The target is an endonuclease domain-containing protein from Phenylobacterium sp.

Target sequence: MTEPEVMLWSRLRRRLPDEPVFRRQHPVGVYILDFFCPTARLAVEIDGHLHGEDAQRAHDERRDRWLVSQSLVVQRITASSVFEDVDEIADGLRILAASLAGQKP

Starting minibinder sequence: MSDAEREERREERRAKILVYLAESQLKRFARSEAGGDDEYRESVIATFRYALRYDGSDAVRRRLLEVASEIKDPKHRERWKKLVERAR

This is the structural model for those sequences.
């Protein structure tokens, strides 16, 4: 696992009553998600790409389309945001997950 | 620093993060070749509504309108601008 993944996981791994639970390195299809919240169907990816090429954008788009076709919400977060604001990022992800988990399809 | 000031600063940081999350999804939607996917659109709408419900300040609205203006499809651009304007 990369350093920003370790930092974010140290915050997301906490399990509290009535809060969404995150998993790490979650397999889905041919992909492995950095983090996943099952009740929110929320996939979280730490994006290490600072400059995208057309081939990388096409690959990322295909992955995102497939994940969405599986009814997942995909949230990408830059590694720099994790380094700068890991506690706030984790809090925001928990709030987002709780909102998604409470919503009807 | 008072307890009230600490709580206000925590709320400000939280709002910034929620706006960041909503912006990230909207920018991906605005630039995606698959931008017409209904499920992807609904996930972006949900994130947007949540961010605005949590912090509907003028600064947050202005930032989200700036990002919405980057949407290339004019029909989607107007839809998203109206969504941001209606969420109070």
């Amino acid at each position: 696992m990369t350093e920003p993944e370790v930092m974010l996981w140290s915050r997301l791994r906490r399990r509290l009553p009535d809060e969404p639970v995150f998993r790490r390195q979650h397999p889905v299809g041919v992909y492995i998600l950095d983090f996943f919240c099952p009740t929110a169907r929320l996939a979280v990816e730490i994006d290490g790409h600072l400059h995208g090429e057309d081939a990388q954008r096409a690959h990322d788009e295909r992955r995102d389309r497939w994940l969405v076709s599986q009814s997942l919400v995909v949230q990408r977060i830059t590694a720099s945001s994790v380094f700068e604001d890991v506690d706030e990022i984790a809090d925001g992800l928990r709030i987002l997950a709780a909102s998604l988990a409470g919503q009807k399809p | 620093m008072s307890d009230a000031e600490r709580e206000e600063r925590r709320e400000e940081r939280r709002a910034k993060i929620l706006v960041y999350l909503a912006e990230s999804q909207l920018k991906r939607f605005a630039r995606s070749e698959a931008g017409g996917d209904d499920e992807y659109r609904e996930s972006v709408i949900a994130t947007f509504r949540y961010a605005l419900r949590y912090d509907g300040s003028d600064a947050v609205r202005r930032r989200l309108l700036e990002v919405a203006s980057e949407i290339k499809d004019p029909k989607h651009r107007e839809r998203w601008k109206k969504l941001v304007e209606r969420a109070r």

All structures and binding effects here are computed predictions, not experimental measurements.

The first mutant combines L21H and A34E. In the starting design, our initial reference, binder L21 in helix 1 rests against target Q75, I77 and G92, while A34, in a binder loop, touches target R65. Does this mutant show enhanced predicted affinity?

Result: No, diminished, and it cannot be placed reliably on the target. Polar histidine may be a poor substitute for leucine's hydrophobic packing, but either mutation could be responsible.

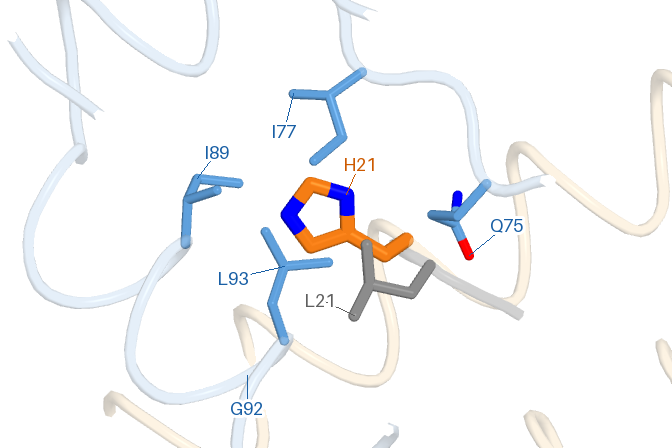
L21H overlaid on the reference pose, with the old side chain gray, the new one orange, and target Q75, I77, I89, G92 and L93 blue. Only one of the repeated predictions is pictured each time, with dashes for its possible hydrogen bonds; a bond that most other predictions lack is treated as absent in the text.

Binder I17, in helix 1, lies against target D85, E88 and I89; binder E39, in helix 2, only grazes target V68, S69 and S71. How would you characterise the effect of I17K with E39K?

Result: Favourable: predicted binding improves greatly, and this mutant becomes the reference. The binder shifts, with K17 forming salt bridges to target E88 and D91 and touching I95, while K39 finds no lasting partner. Binder L18 and L21 gain target L96 and L93 respectively, and binder R13 loses target E88. Lysine plausibly suits the acidic patch better than isoleucine, although the mutations are not tested separately.

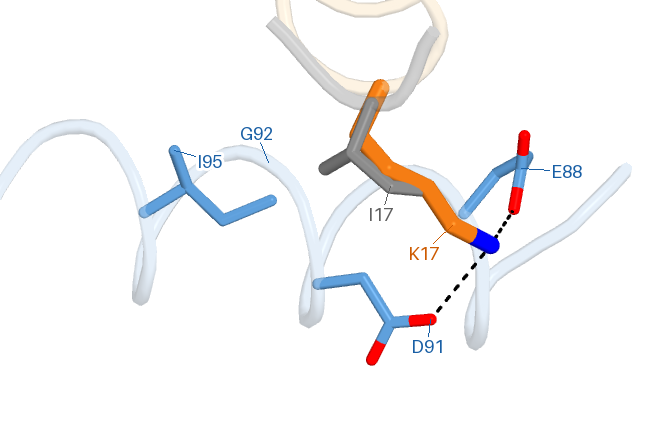
I17K, with the old binder overlaid on the new pose, beside target E88, D91, G92 and I95.

In helix 1, binder L18 now nestles against target G92, I95 and L96. True or false: would L18A cost the binder some of its binding?

Result: True, much of the predicted binding is lost, and no dependable pose remains. Alanine is probably too short to fill the space beside the target's glycine.

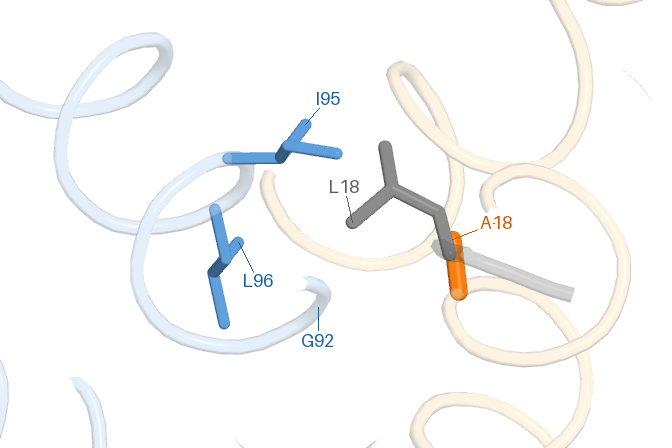
L18A beside target G92, I95 and L96.

Binder Y40, in helix 2, has no persistent target contact in the reference. Which better describes Y40L: a stronger binder, or a weaker one?

Result: A far weaker one in the prediction, with its placement uncertain. The reference's contacts do not explain this.

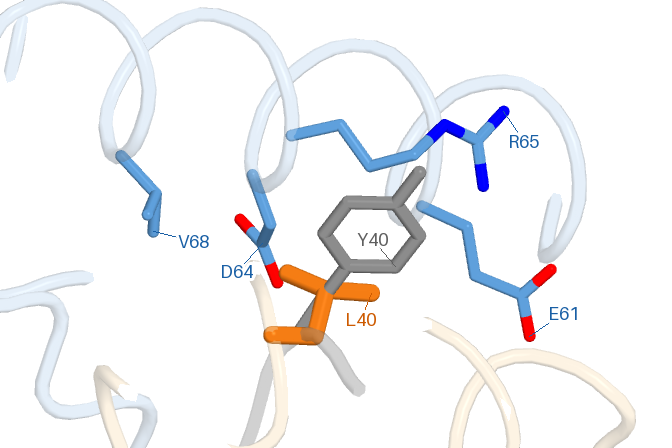
Y40L near target E61, D64, R65 and V68.

Binder R14, in helix 1, leans on target I95. Can you tell whether R14M damages the interface?

Result: No, it is predicted to benefit binding, and R14M joins the reference. M14 still touches target I95; elsewhere, binder D37 gains packing against target R65, and the backbone of binder S43 loses its hydrogen bond to target Q75. Methionine may keep arginine's flexible reach while removing a charge beside a hydrophobic partner.

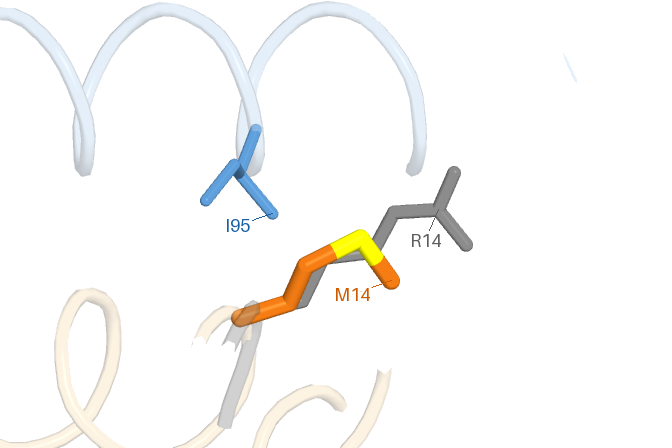
R14M beside target I95.

Binder K17 pairs with target E88 and D91 and touches I95, while G36, in the binder's loop, just brushes target E61. Does combining K17Q and G36R hurt binding?

Result: Yes, it hurts predicted binding badly, leaving no convincing bound arrangement. Neutral glutamine cannot keep the salt bridges, a likely cost, but replacing a flexible loop glycine could also contribute.

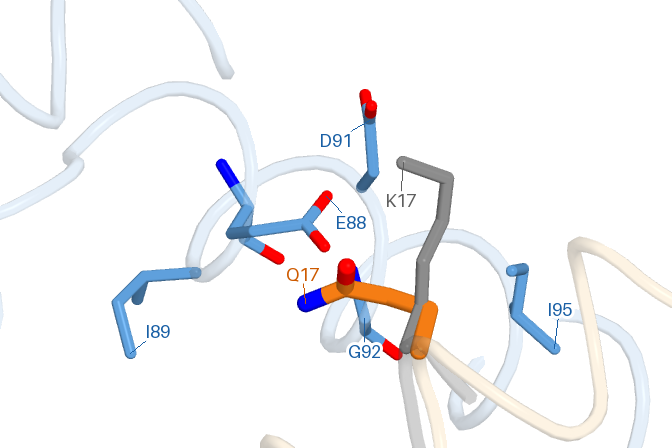
K17Q overlaid on the reference pose, near target E88, D91 and I95.

From helix 2, binder Y50 lies against target S99, L100 and Q103 and hydrogen-bonds to that glutamine. Does Y50L show enhanced affinity over the reference?

Result: No, computed affinity is sharply diminished. L50 touches target I95 and S99 but not L100 or Q103. Binder L18 also loses target L96, and binder D37 loses target R65, despite some gains elsewhere. The site seems to reward tyrosine's long ring and hydroxyl over hydrophobicity alone.

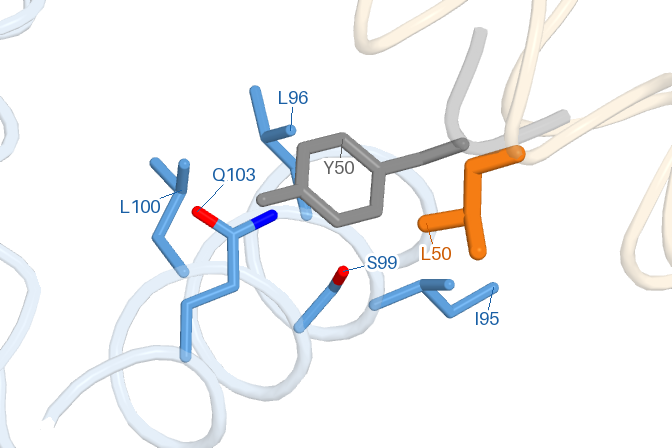
Y50L among target I95, L96, S99, L100 and Q103.

Now Y50M replaces that same tyrosine, together with D37E. Binder D37, in helix 2, makes a salt bridge with target R65. How would you characterise the pair's effect?

Result: Unfavourable: modelled binding suffers greatly. M50 retains only target S99, and E37, though still acidic, has no steady partner. This again fits a need for tyrosine's reach, but the lost salt bridge may share the blame.

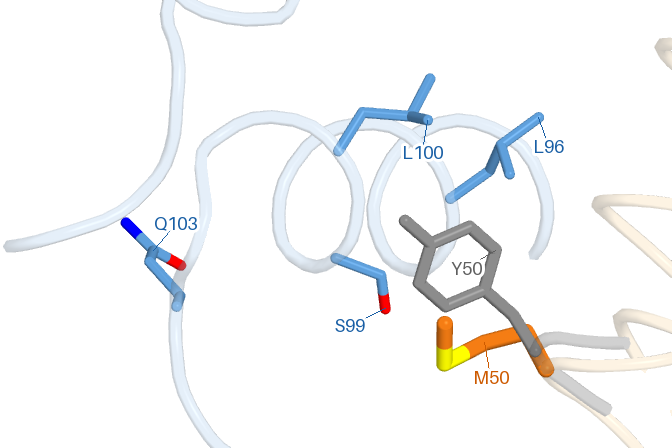
Y50M among target L96, S99, L100 and Q103.

Back in helix 1, binder Y20 covers target D85, E88 and I89. True or false: would Y20L give up some binding?

Result: True, predicted binding is lost. L20 holds no consistent target contact, and hydrogen bonds from binder S24 and T47 to target S81 and Q75 disappear. A broad ring probably spans this surface better than leucine.

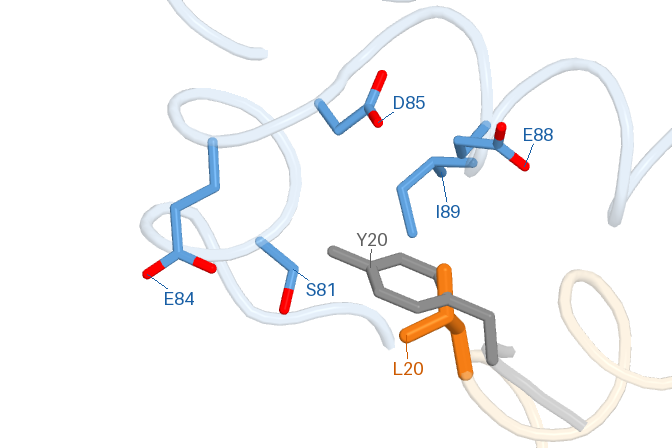
Y20L near target S81, E84, D85, E88 and I89.

L18M puts another hydrophobic residue where the binder's leucine meets target G92, I95 and L96. Is this mutant better described as stronger or weaker than the reference?

Result: Much weaker, as computed, with no trustworthy pose. Since both alanine and methionine fall short, leucine's branched shape probably matters as well as its size.

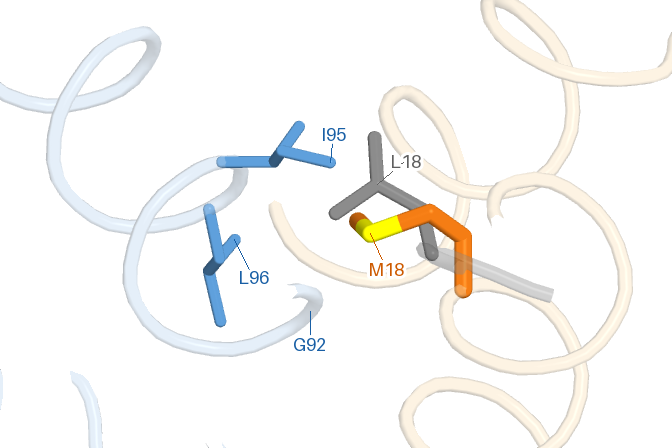
L18M beside target G92, I95 and L96.

D37K reverses the charge of the binder aspartate that pairs with target R65. Could you say whether it damages the interface?

Result: Yes, binding is expected to suffer severely, and the binder's placement becomes unclear. Lysine would exchange attraction to the arginine for repulsion. Glutamate also loses the bridge in the earlier paired mutant, so length may matter too.

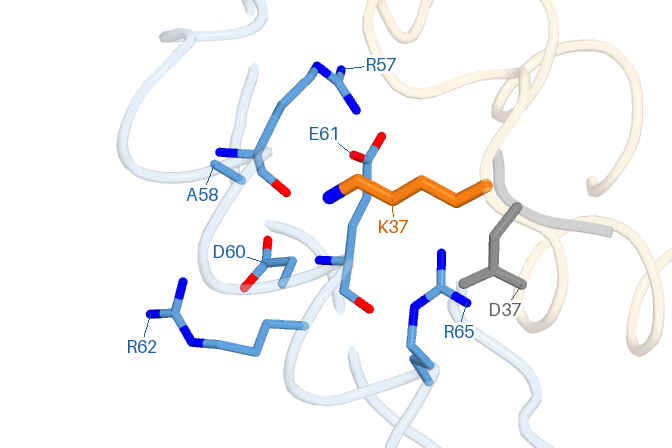
D37K overlaid on the reference pose, near target D60, E61, R62 and R65.

In helix 1, binder Q25 touches and hydrogen-bonds to target Q75. Binder R28 forms a salt bridge with target D47, rests on target R76 and sits near the similarly positive target R57. Does Q25M with R28W hurt binding?

Result: Yes, predicted binding falls steeply, and no reliable complex emerges. Losing the hydrogen bond and salt bridge may outweigh any relief from like charges, or tryptophan may be too bulky; the pair cannot tell us which.

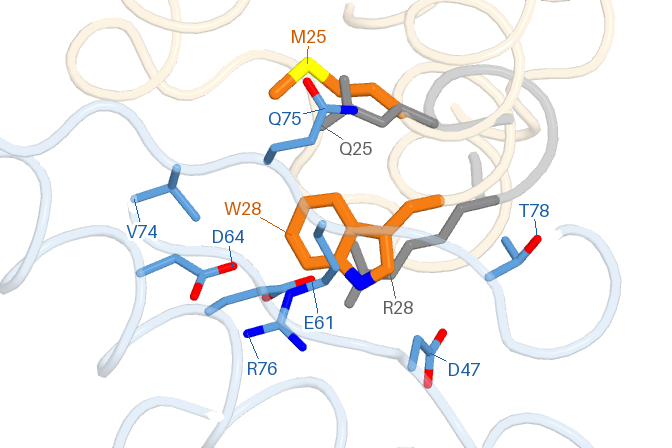
R28W and Q25M near target D47, D64, Q75, R76 and T78.

Binder M14 sits against target I95. Does M14L, which keeps the position hydrophobic, enhance affinity over the reference?

Result: No, predicted affinity is greatly diminished, and the pose is unresolved. Arginine and methionine both reach that isoleucine, suggesting that a long, flexible chain fits where shorter, branched leucine does not.

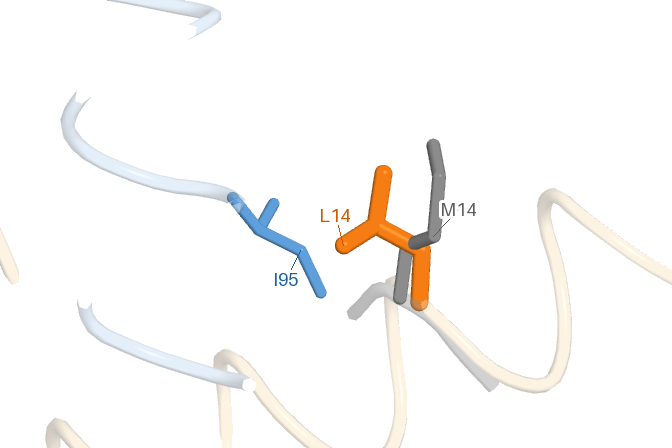
M14L overlaid on the reference pose, beside target I95.

Y20F removes the hydroxyl from the binder ring lying on target D85, E88 and I89, while Q25E puts a charge on the partner of target Q75. How would you characterise their joint effect?

Result: Unfavourable: computed binding suffers. F20 keeps the ring's contacts and adds target E84. E25 still hydrogen-bonds to target Q75 but no longer packs against it, and binder Y50 loses target Q103. These losses may explain the decline, which cannot be assigned to either mutation alone.

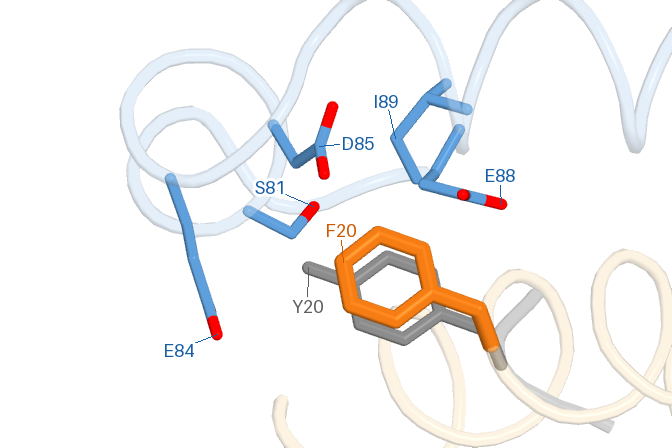
Y20F near target S81, E84, D85, E88 and I89.

Q25L changes only the binder glutamine that hydrogen-bonds to target Q75. True or false: would this cost some binding?

Result: True, the predicted loss is large, with no well-defined pose. Leucine cannot make that hydrogen bond. Nor can methionine, whereas the glutamate mutant keeps both bond and pose, so a polar partner here appears important.

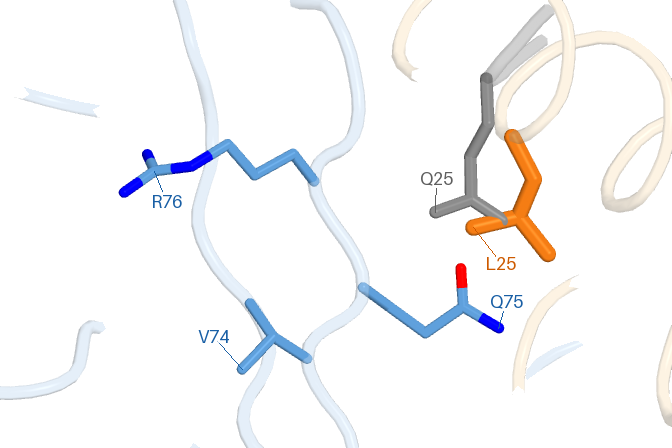
Q25L beside target V74, Q75 and R76.

Binder A46, in helix 2, makes no sustained contact with the target. Which better describes A46R: stronger than the reference, or weaker?

Result: A far stronger binder by prediction, and the new reference. R46 reaches target V73 and the pose shifts. Binder M14 gains target P105, binder L21 gains target I89, and binder R28 hydrogen-bonds to the backbone of target H49, leaving the like charge of target R76. Binder S24 loses its bond to target S81, and binder Q25 its packing on target Q75. Arginine forms no salt bridge here, so the benefit probably comes from its reach and the repositioning.

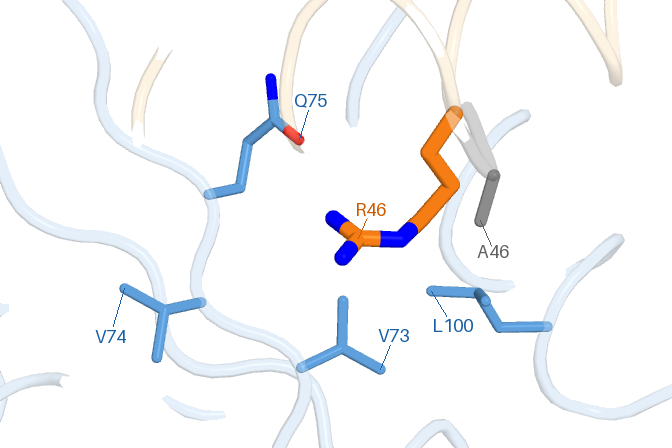
A46R near target V73, V74, Q75 and L100.

The best design overall carries R14M, I17K, E39K and A46R, and is predicted to bind far better than the start, with a confidently modelled interface.

Final sequence: MSDAEREERREERMAKKLVYLAESQLKRFARSEAGGDDKYRESVIRTFRYALRYDGSDAVRRRLLEVASEIKDPKHRERWKKLVERAR

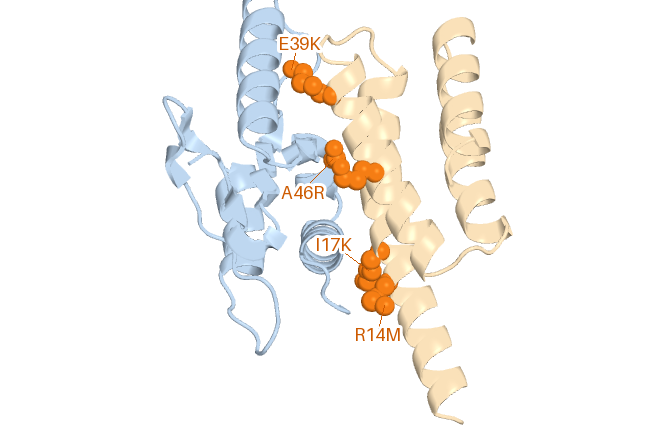
The final complex, with the target pale blue, the binder pale orange, and side chains that differ from the start as orange spheres.

What, then, does this target want? Along binder helix 1, the predictions favour flexible methionine at 14 against target I95, lysine at 17 beside acidic target E88 and D91, and leucines at 18 and 21 around target G92. They also favour tyrosine at 20 over target D85, E88 and I89, glutamine at 25 bonded to target Q75, and arginine at 28. The evidence for 17, 21 and 28 comes only from paired mutations.

Along helix 2, they favour aspartate at 37, long arginine at 46 against target V73, and tyrosines at 40 and 50. In the final model, binder Y40 hydrogen-bonds to target D47 and touches target R76, while binder Y50 covers target L96, S99 and L100.

The predictions argue against trading these aromatic rings for aliphatic chains, making position 25 nonpolar, or reversing the charge at 37. They also warn against treating leucine and methionine as interchangeable: position 18 prefers the first, and position 14 the second.